# Minibinder mutations against a Dps family ferritin from Acetobacteraceae

Target: MDQVESAAPNAFLRDVRAISARMHGALLDEESEGADPALVLLQSALTAEILCVWRYTMMSVSLAGLKQPRIGAEFQEQANDERRHMVAIAQRIRELGGTPDFSPHGLETRFGEFGTRADLAGLVEQNLAAEREVIGLYRRMIDHFEPHDPVTALMLTNILEEESEHATDMQDLLSIETGGHG

Starting binder, the first template: MTPDEQRRAIYELFRERIAAPDAYDAVVEAMELADAYRDSQSDDDPASAEESNERGERLIEEFRRRRR

Predicted structure:
């Protein structure tokens, strides 16, 4: 595995990191805006989930067309999980008086990154990095909500558990693809 | 259509759906197409590779027709 050049993030990972950065900024600015910080945080999480659903669905199609159905099924299962997260977050936004925004404005999926069989390990590495970023995002949200909105914190904790499983699955897949110890 | 042409055609359908005003329904439809496509390609019988390509092509054409 040539890891030196693969350290450069692809567009998917850059988009996930941009979401994380906006969340961090919102936490720092909570007193200076009229917007409810809770709704801004939940919308950031919703946006991240939408991006992951599109990304993993696209990868499932790509892998099926490359005759890798076992790996493609894994990405489809993870996309199904992300869709359930998306629904749960959107419903919580509505319960708190907000209106969920499902559009990917400013966060775009790149079609040229659907990859080939030869690129699979690199794509999985980028997805693993994105999952780790999402895990960090959920941890910060849980810390924010737990003192005053334990219902939201519980929802986010359940999502975090599934995201941690996704990262483990990606790590295991990467070990197999790079000739790890079996 | 070749498998590469099929992947490209499906990605173009996703691109159209990303731009749609109801992005949630677009996500659900994209996932349904992806599931159906994976099922159409899951047969590992070598003699059926051409039939697999035909199933994928018919699925894409049917999906396009329903959206028009």

All structures and binding changes here are computed predictions, not measurements.

## Y11R, A23E, A26K, A30T

Would this mutant bind more weakly than the template, or more strongly?

Result: Much more weakly, the prediction says. In the template, Y11 rests against target M58, V61, F111 and F114, while the three alanines lie by target F102 and W54. Adding charged and polar groups beside these greasy residues plausibly disrupts packing, though the mutant has no reliable pose to inspect.

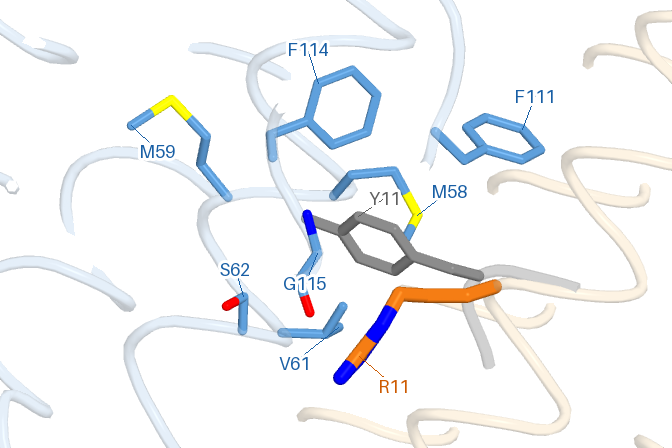
Y11R near target M58, V61, F111 and F114, with the old side chain gray, the new orange and target residues blue. Dashes in these pictures mark polar contacts in a single prediction; the text goes by what most predictions agree on, which may be fewer bonds.

## I18V, A34L

Would one anticipate poorer binding from this pair?

Result: Yes, far poorer. Binder I18 touches target W54 and P104, and A34 only grazes target T57 and V61. Valine may fall short or leucine may crowd the interface, but the uncertain placement cannot distinguish these possibilities.

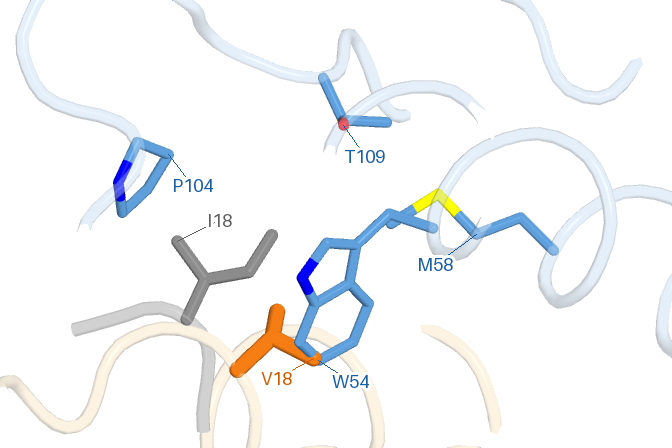
I18V overlaid on the earlier pose, near target W54 and P104.

## I10M, M31F

Are these mutations deleterious to binding?

Result: Yes, severely so in the model. Binder I10 meets target V61, and M31 fits among target V53, A79, N80 and R83. A rigid ring may not fit where flexible methionine does, although no dependable complex emerges to show it.

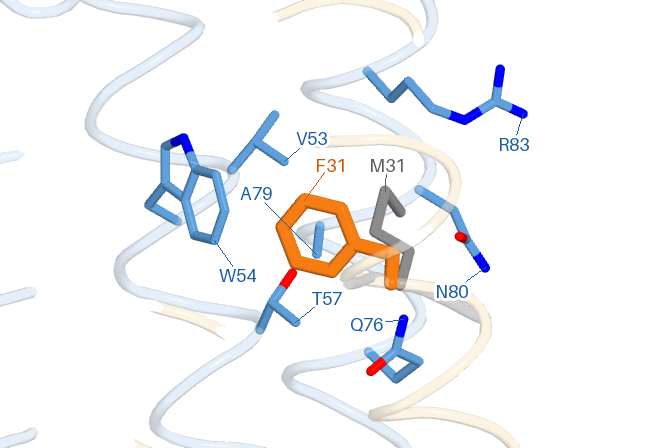
M31F overlaid on the earlier pose, near target V53, A79, N80 and R83.

## A23E, Y24R, A30V, R38P

Which word describes this mutant's predicted binding?

Result: Decline, and a steep one. Its docking is unresolved. Charges replace binder residues lying on target F102, valine adds bulk by target W54, and proline removes the side chain reaching target A64, A73 and Q76. Proline may also distort the binder's second helix.

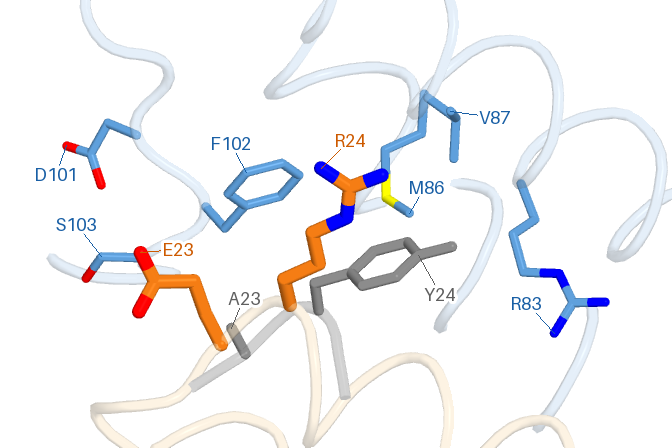
Y24R and A23E near target M86, V87 and F102.

## P3Y, F14V, V27I, M31L

How do these mutations affect binding?

Result: Very negatively, by prediction. Binder F14 spans target W54, T57, M58, V61 and F111, which valine could hardly cover. Yet V27 and M31 also change, both next to target V53, as does the peripheral P3. Without a credible pose, the cause stays open.

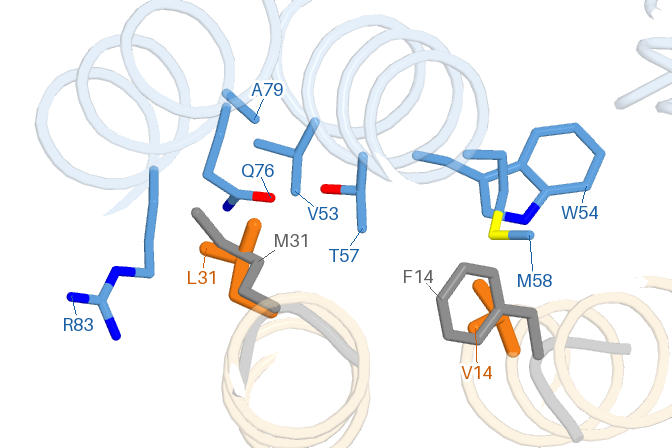
M31L and F14V near target V53, W54, T57 and A79.

## Y11R, I18V, Y37F, Q41R

Is this mutant an upgrade over the template?

Result: No, it is a large predicted downgrade. Y11R and I18V recur, again with no trustworthy placement. Binder Y37 loses its hydroxyl near target V61 and A64. Q41R puts a positive charge where glutamine hydrogen-bonds to target K67, inviting repulsion.

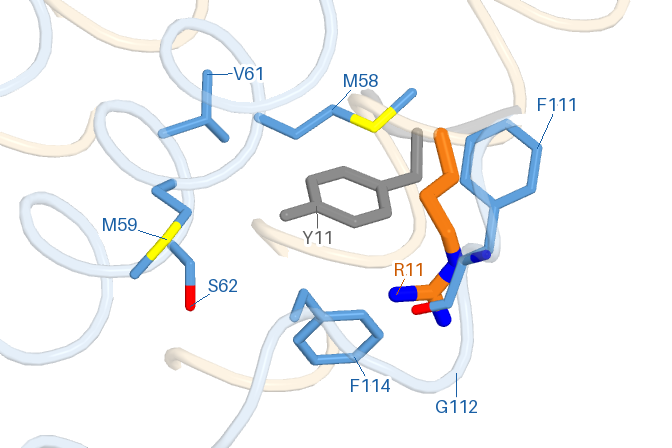
Y11R overlaid on the earlier pose, near target M58, V61, F111 and F114.

## R15I, I18L, V28A, D35E

Would this mutant bind more weakly or more strongly?

Result: Much more strongly, the model suggests. In the binder's first helix, I15 exchanges arginine's contact with target F111 for the target loop residues P104, L107 and E108. L18 keeps target P104 and trades W54 for I50. In the second helix, A28 settles against target R83, while E35 touches target Q76 without the former hydrogen bond.

The unchanged Y11 gains hydrogen bonds to target W54 and the backbone of L107 and R110. A snugger nonpolar fit along the loop may explain the gain, though no mutation is tested alone. This mutant becomes the template.

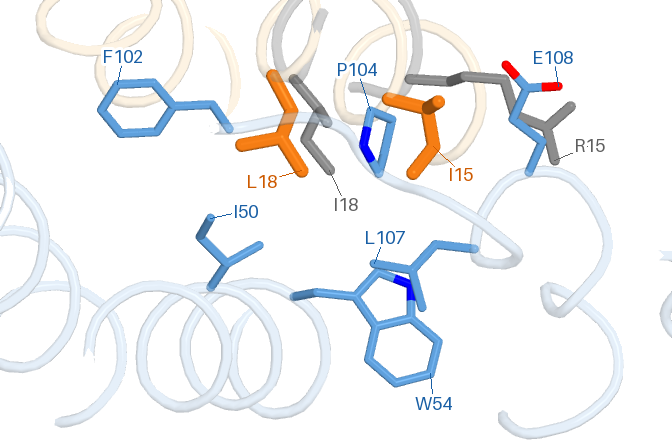
I18L and R15I near target I50, P104, L107 and E108, with the old binder overlaid on the new pose.

## D4E, F14R, E35N, Y37H

Should one expect weaker binding here?

Result: Yes, much weaker, with no convincing pose. Binder F14 now lies on target V53, W54 and T57, where burying arginine's charge is probably costly. The mutations also alter the binder's contacts with target Q76 (E35), V61 and A64 (Y37) and, marginally, F111 (D4).

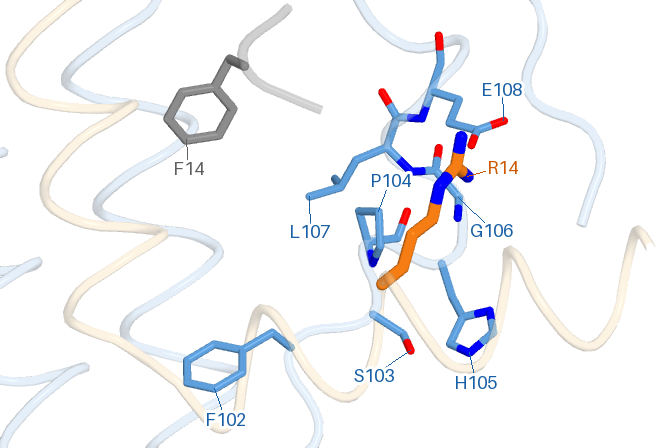
F14R overlaid on the earlier pose, with target residues F102 through E108.

## F14A, I15H, Y24Q, Y37N

Does this combination harm binding?

Result: Yes, heavily, as modelled. The binder gives up three aromatic rings, including Y24 over target V87, A90, R94 and F102, and polar histidine replaces I15 at the target loop. Losing so much nonpolar surface could explain why it finds no clear position.

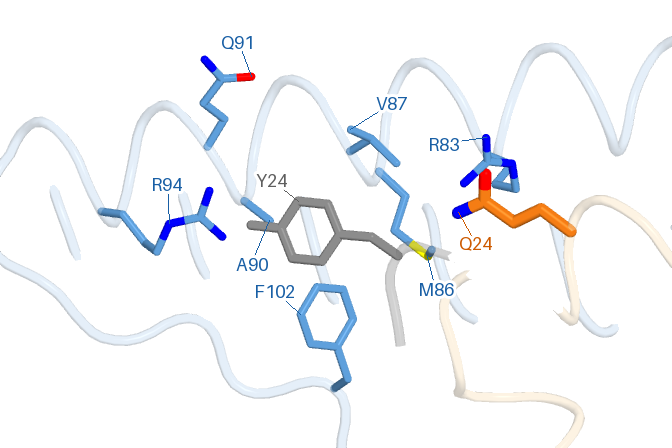
Y24Q overlaid on the earlier pose, near target V87, A90, R94 and F102.

## Y24L, A28V

What happens to predicted binding?

Result: Decline. Binder L24 keeps target V87 and F102 but loses A90 and R94, including the hydrogen bond to R94. V28 still touches target R83. Binder Y11 also loses its hydrogen bond to target W54, hinting at a shift across the interface that either mutation could cause.

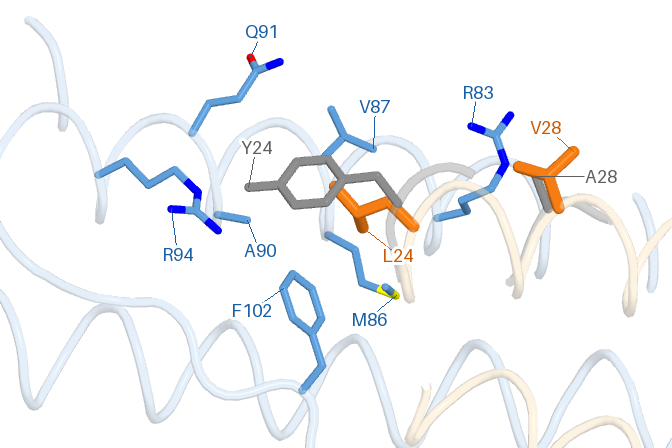
Y24L and A28V near target R83, V87, R94 and F102.

## R7E, R8V, A23M, R38H

How is binding affected in this mutant?

Result: Very negatively, in the computation. Binder R38 hydrogen-bonds to target S60 and Q76 and touches A64, G72 and A73; the shorter histidine keeps only A64. E7 removes a like-charge pairing with target R117 but merely brushes the surface. V8 lets go of target F111, while M23 keeps F102. Binder Y11 loses two hydrogen bonds, so the damage appears widespread.

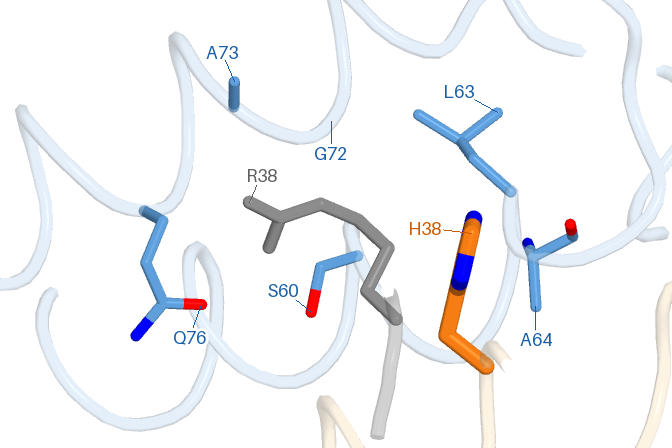
R38H near target S60, A64, G72, A73 and Q76.

## L18A, E35F

Does this pair improve on the template?

Result: No, it is a predicted downgrade. Binder A18 touches target W54 and P104 but no longer reaches I50, and neighboring A19 loses P104. F35 keeps target Q76 and adds T57, which may not compensate for thinner packing by the loop.

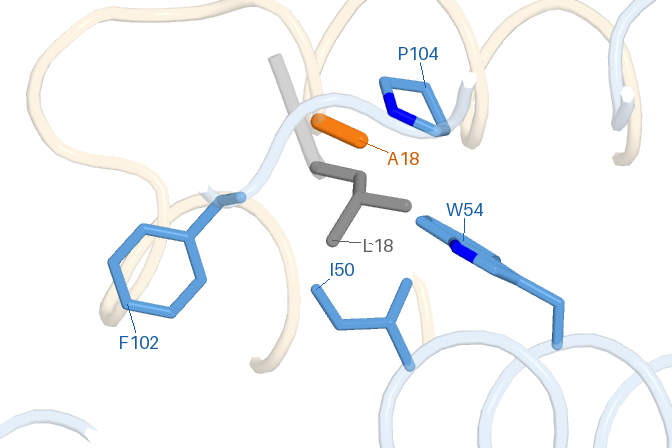
L18A near target I50, W54 and P104.

## R7E, I10Q, Y37H, R38K

Weaker or stronger binding for this mutant?

Result: Far weaker is the prediction, and the binder's position is uncertain. Binder R7, I10 and Y37 all cover target V61, so their replacements plausibly strip nonpolar contact from one spot. Lysine keeps R38's charge but lacks its branched hydrogen-bonding tip.

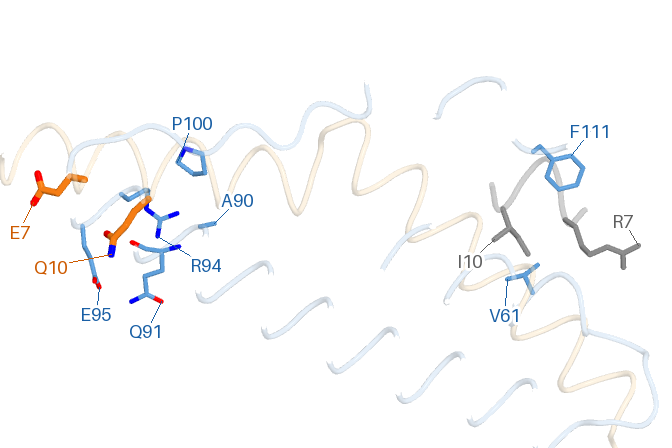
R7E and I10Q overlaid on the earlier pose, with target V61, R94 and F111.

## R8N, F14L, L18M, D43S

Would one anticipate this mutant binding less well?

Result: Yes, far less well. Binder L14 loses target V53 and W54, keeping T57 and adding M58. M18 trades target I50 and P104 for W54. Neither N8 nor S43 holds a lasting contact, and binder Y11 leaves target W54 to hydrogen-bond with S62. The first helix seems to slip from its seat.

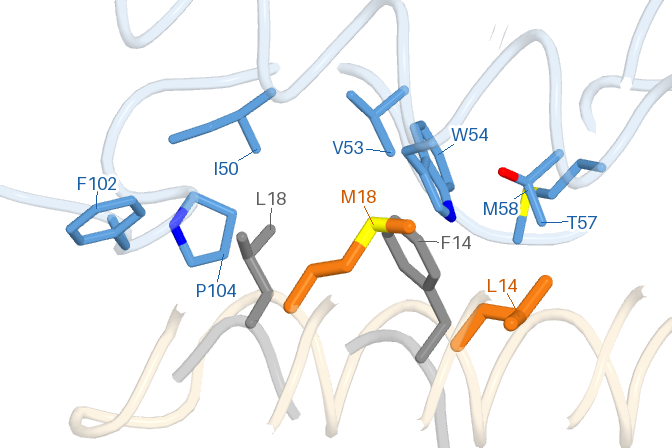
L18M and F14L near target I50, V53, W54, T57 and P104.

## F14L, L18F

Is this exchange deleterious?

Result: Yes, it is predicted to weaken binding. Binder L14 keeps target W54 and T57, while F18 takes over V53 alongside I50 and P104. However, binder Y11 loses its hydrogen bond to target W54, and A19 loses P104. The ring appears better placed at position 14.

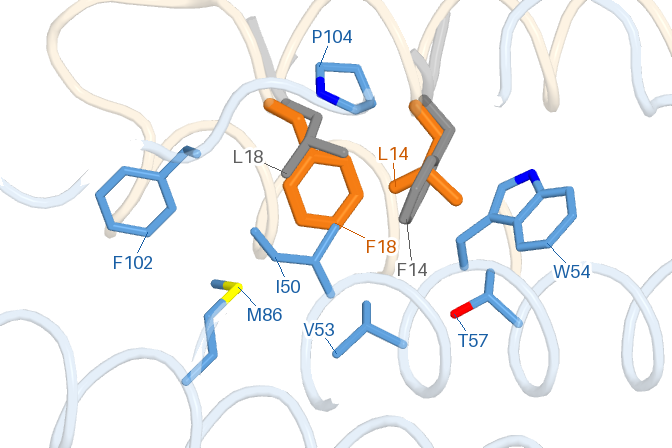
L18F and F14L near target I50, V53, W54 and P104.

## Y11H, Y24A

What verdict sums up the expected effect on binding?

Result: Improvement. Binder H11 retains the hydrogen bond to target W54 and packing against W54, M58 and F111. It adds target E108 but gives up L107, R110 and F114. A24 keeps target F102, loses V87, A90 and R94, and hydrogen-bonds through its backbone to R83.

Smaller side chains may let the helices sit closer, but the contacts do not clearly explain the gain or assign it to either mutation. This mutant is the new template.

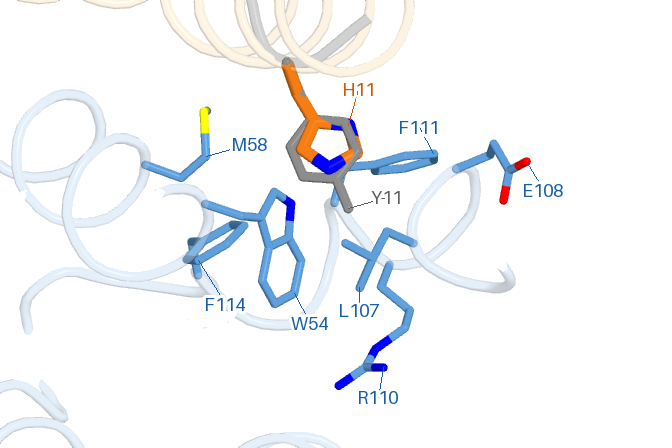
Y11H near target W54, M58, E108 and F111.

## R7A, N53D

How does binding respond to these mutations?

Result: Negatively, according to the model. Binder A7 touches target F111 instead of V61, and binder V27 gains target M86. Binder position 53, in the third helix, has no persistent target contact either way. Lost coverage of V61 may matter, though an indirect effect of N53D remains possible.

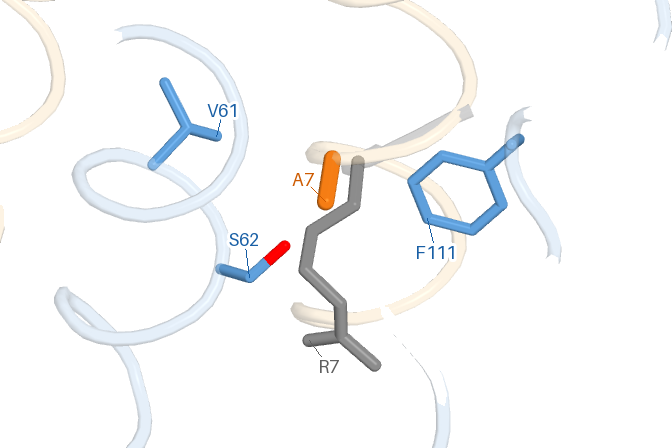
R7A near target V61, S62 and F111.

## What the target wants

The best design carries Y11H, R15I, I18L, Y24A, V28A and D35E. Its modelled interface is confident, and its predicted binding is far better than the starting binder's.

Final binder: MTPDEQRRAIHELFIERLAAPDAADAVAEAMELAEAYRDSQSDDDPASAEESNERGERLIEEFRRRRR

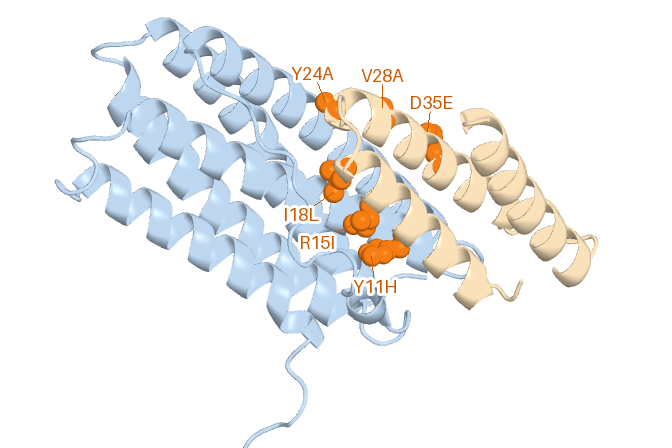
The final complex, with the target pale blue, the binder pale orange and side chains that differ from the start as orange spheres.

The predictions favor a largely nonpolar first helix: phenylalanine at 14 against target V53, W54 and T57, with isoleucine at 15 and leucine at 18 beside target P104. Position 11 suits a ring that can hydrogen-bond to target W54. Binder R7, I10 and Y37 cover target V61.

On the second helix, they favor alanines at 23, 24 and 28 near target F102 and R83, flexible M31 between target V53 and R83, and E35 against target Q76. The long R38 supplies a hydrogen bond to target S60.

They disfavor arginine at 11 or 14, smaller side chains at 14 or 18, and replacing M31 or R38. Every mutant combines several mutations, so each preference remains an inference.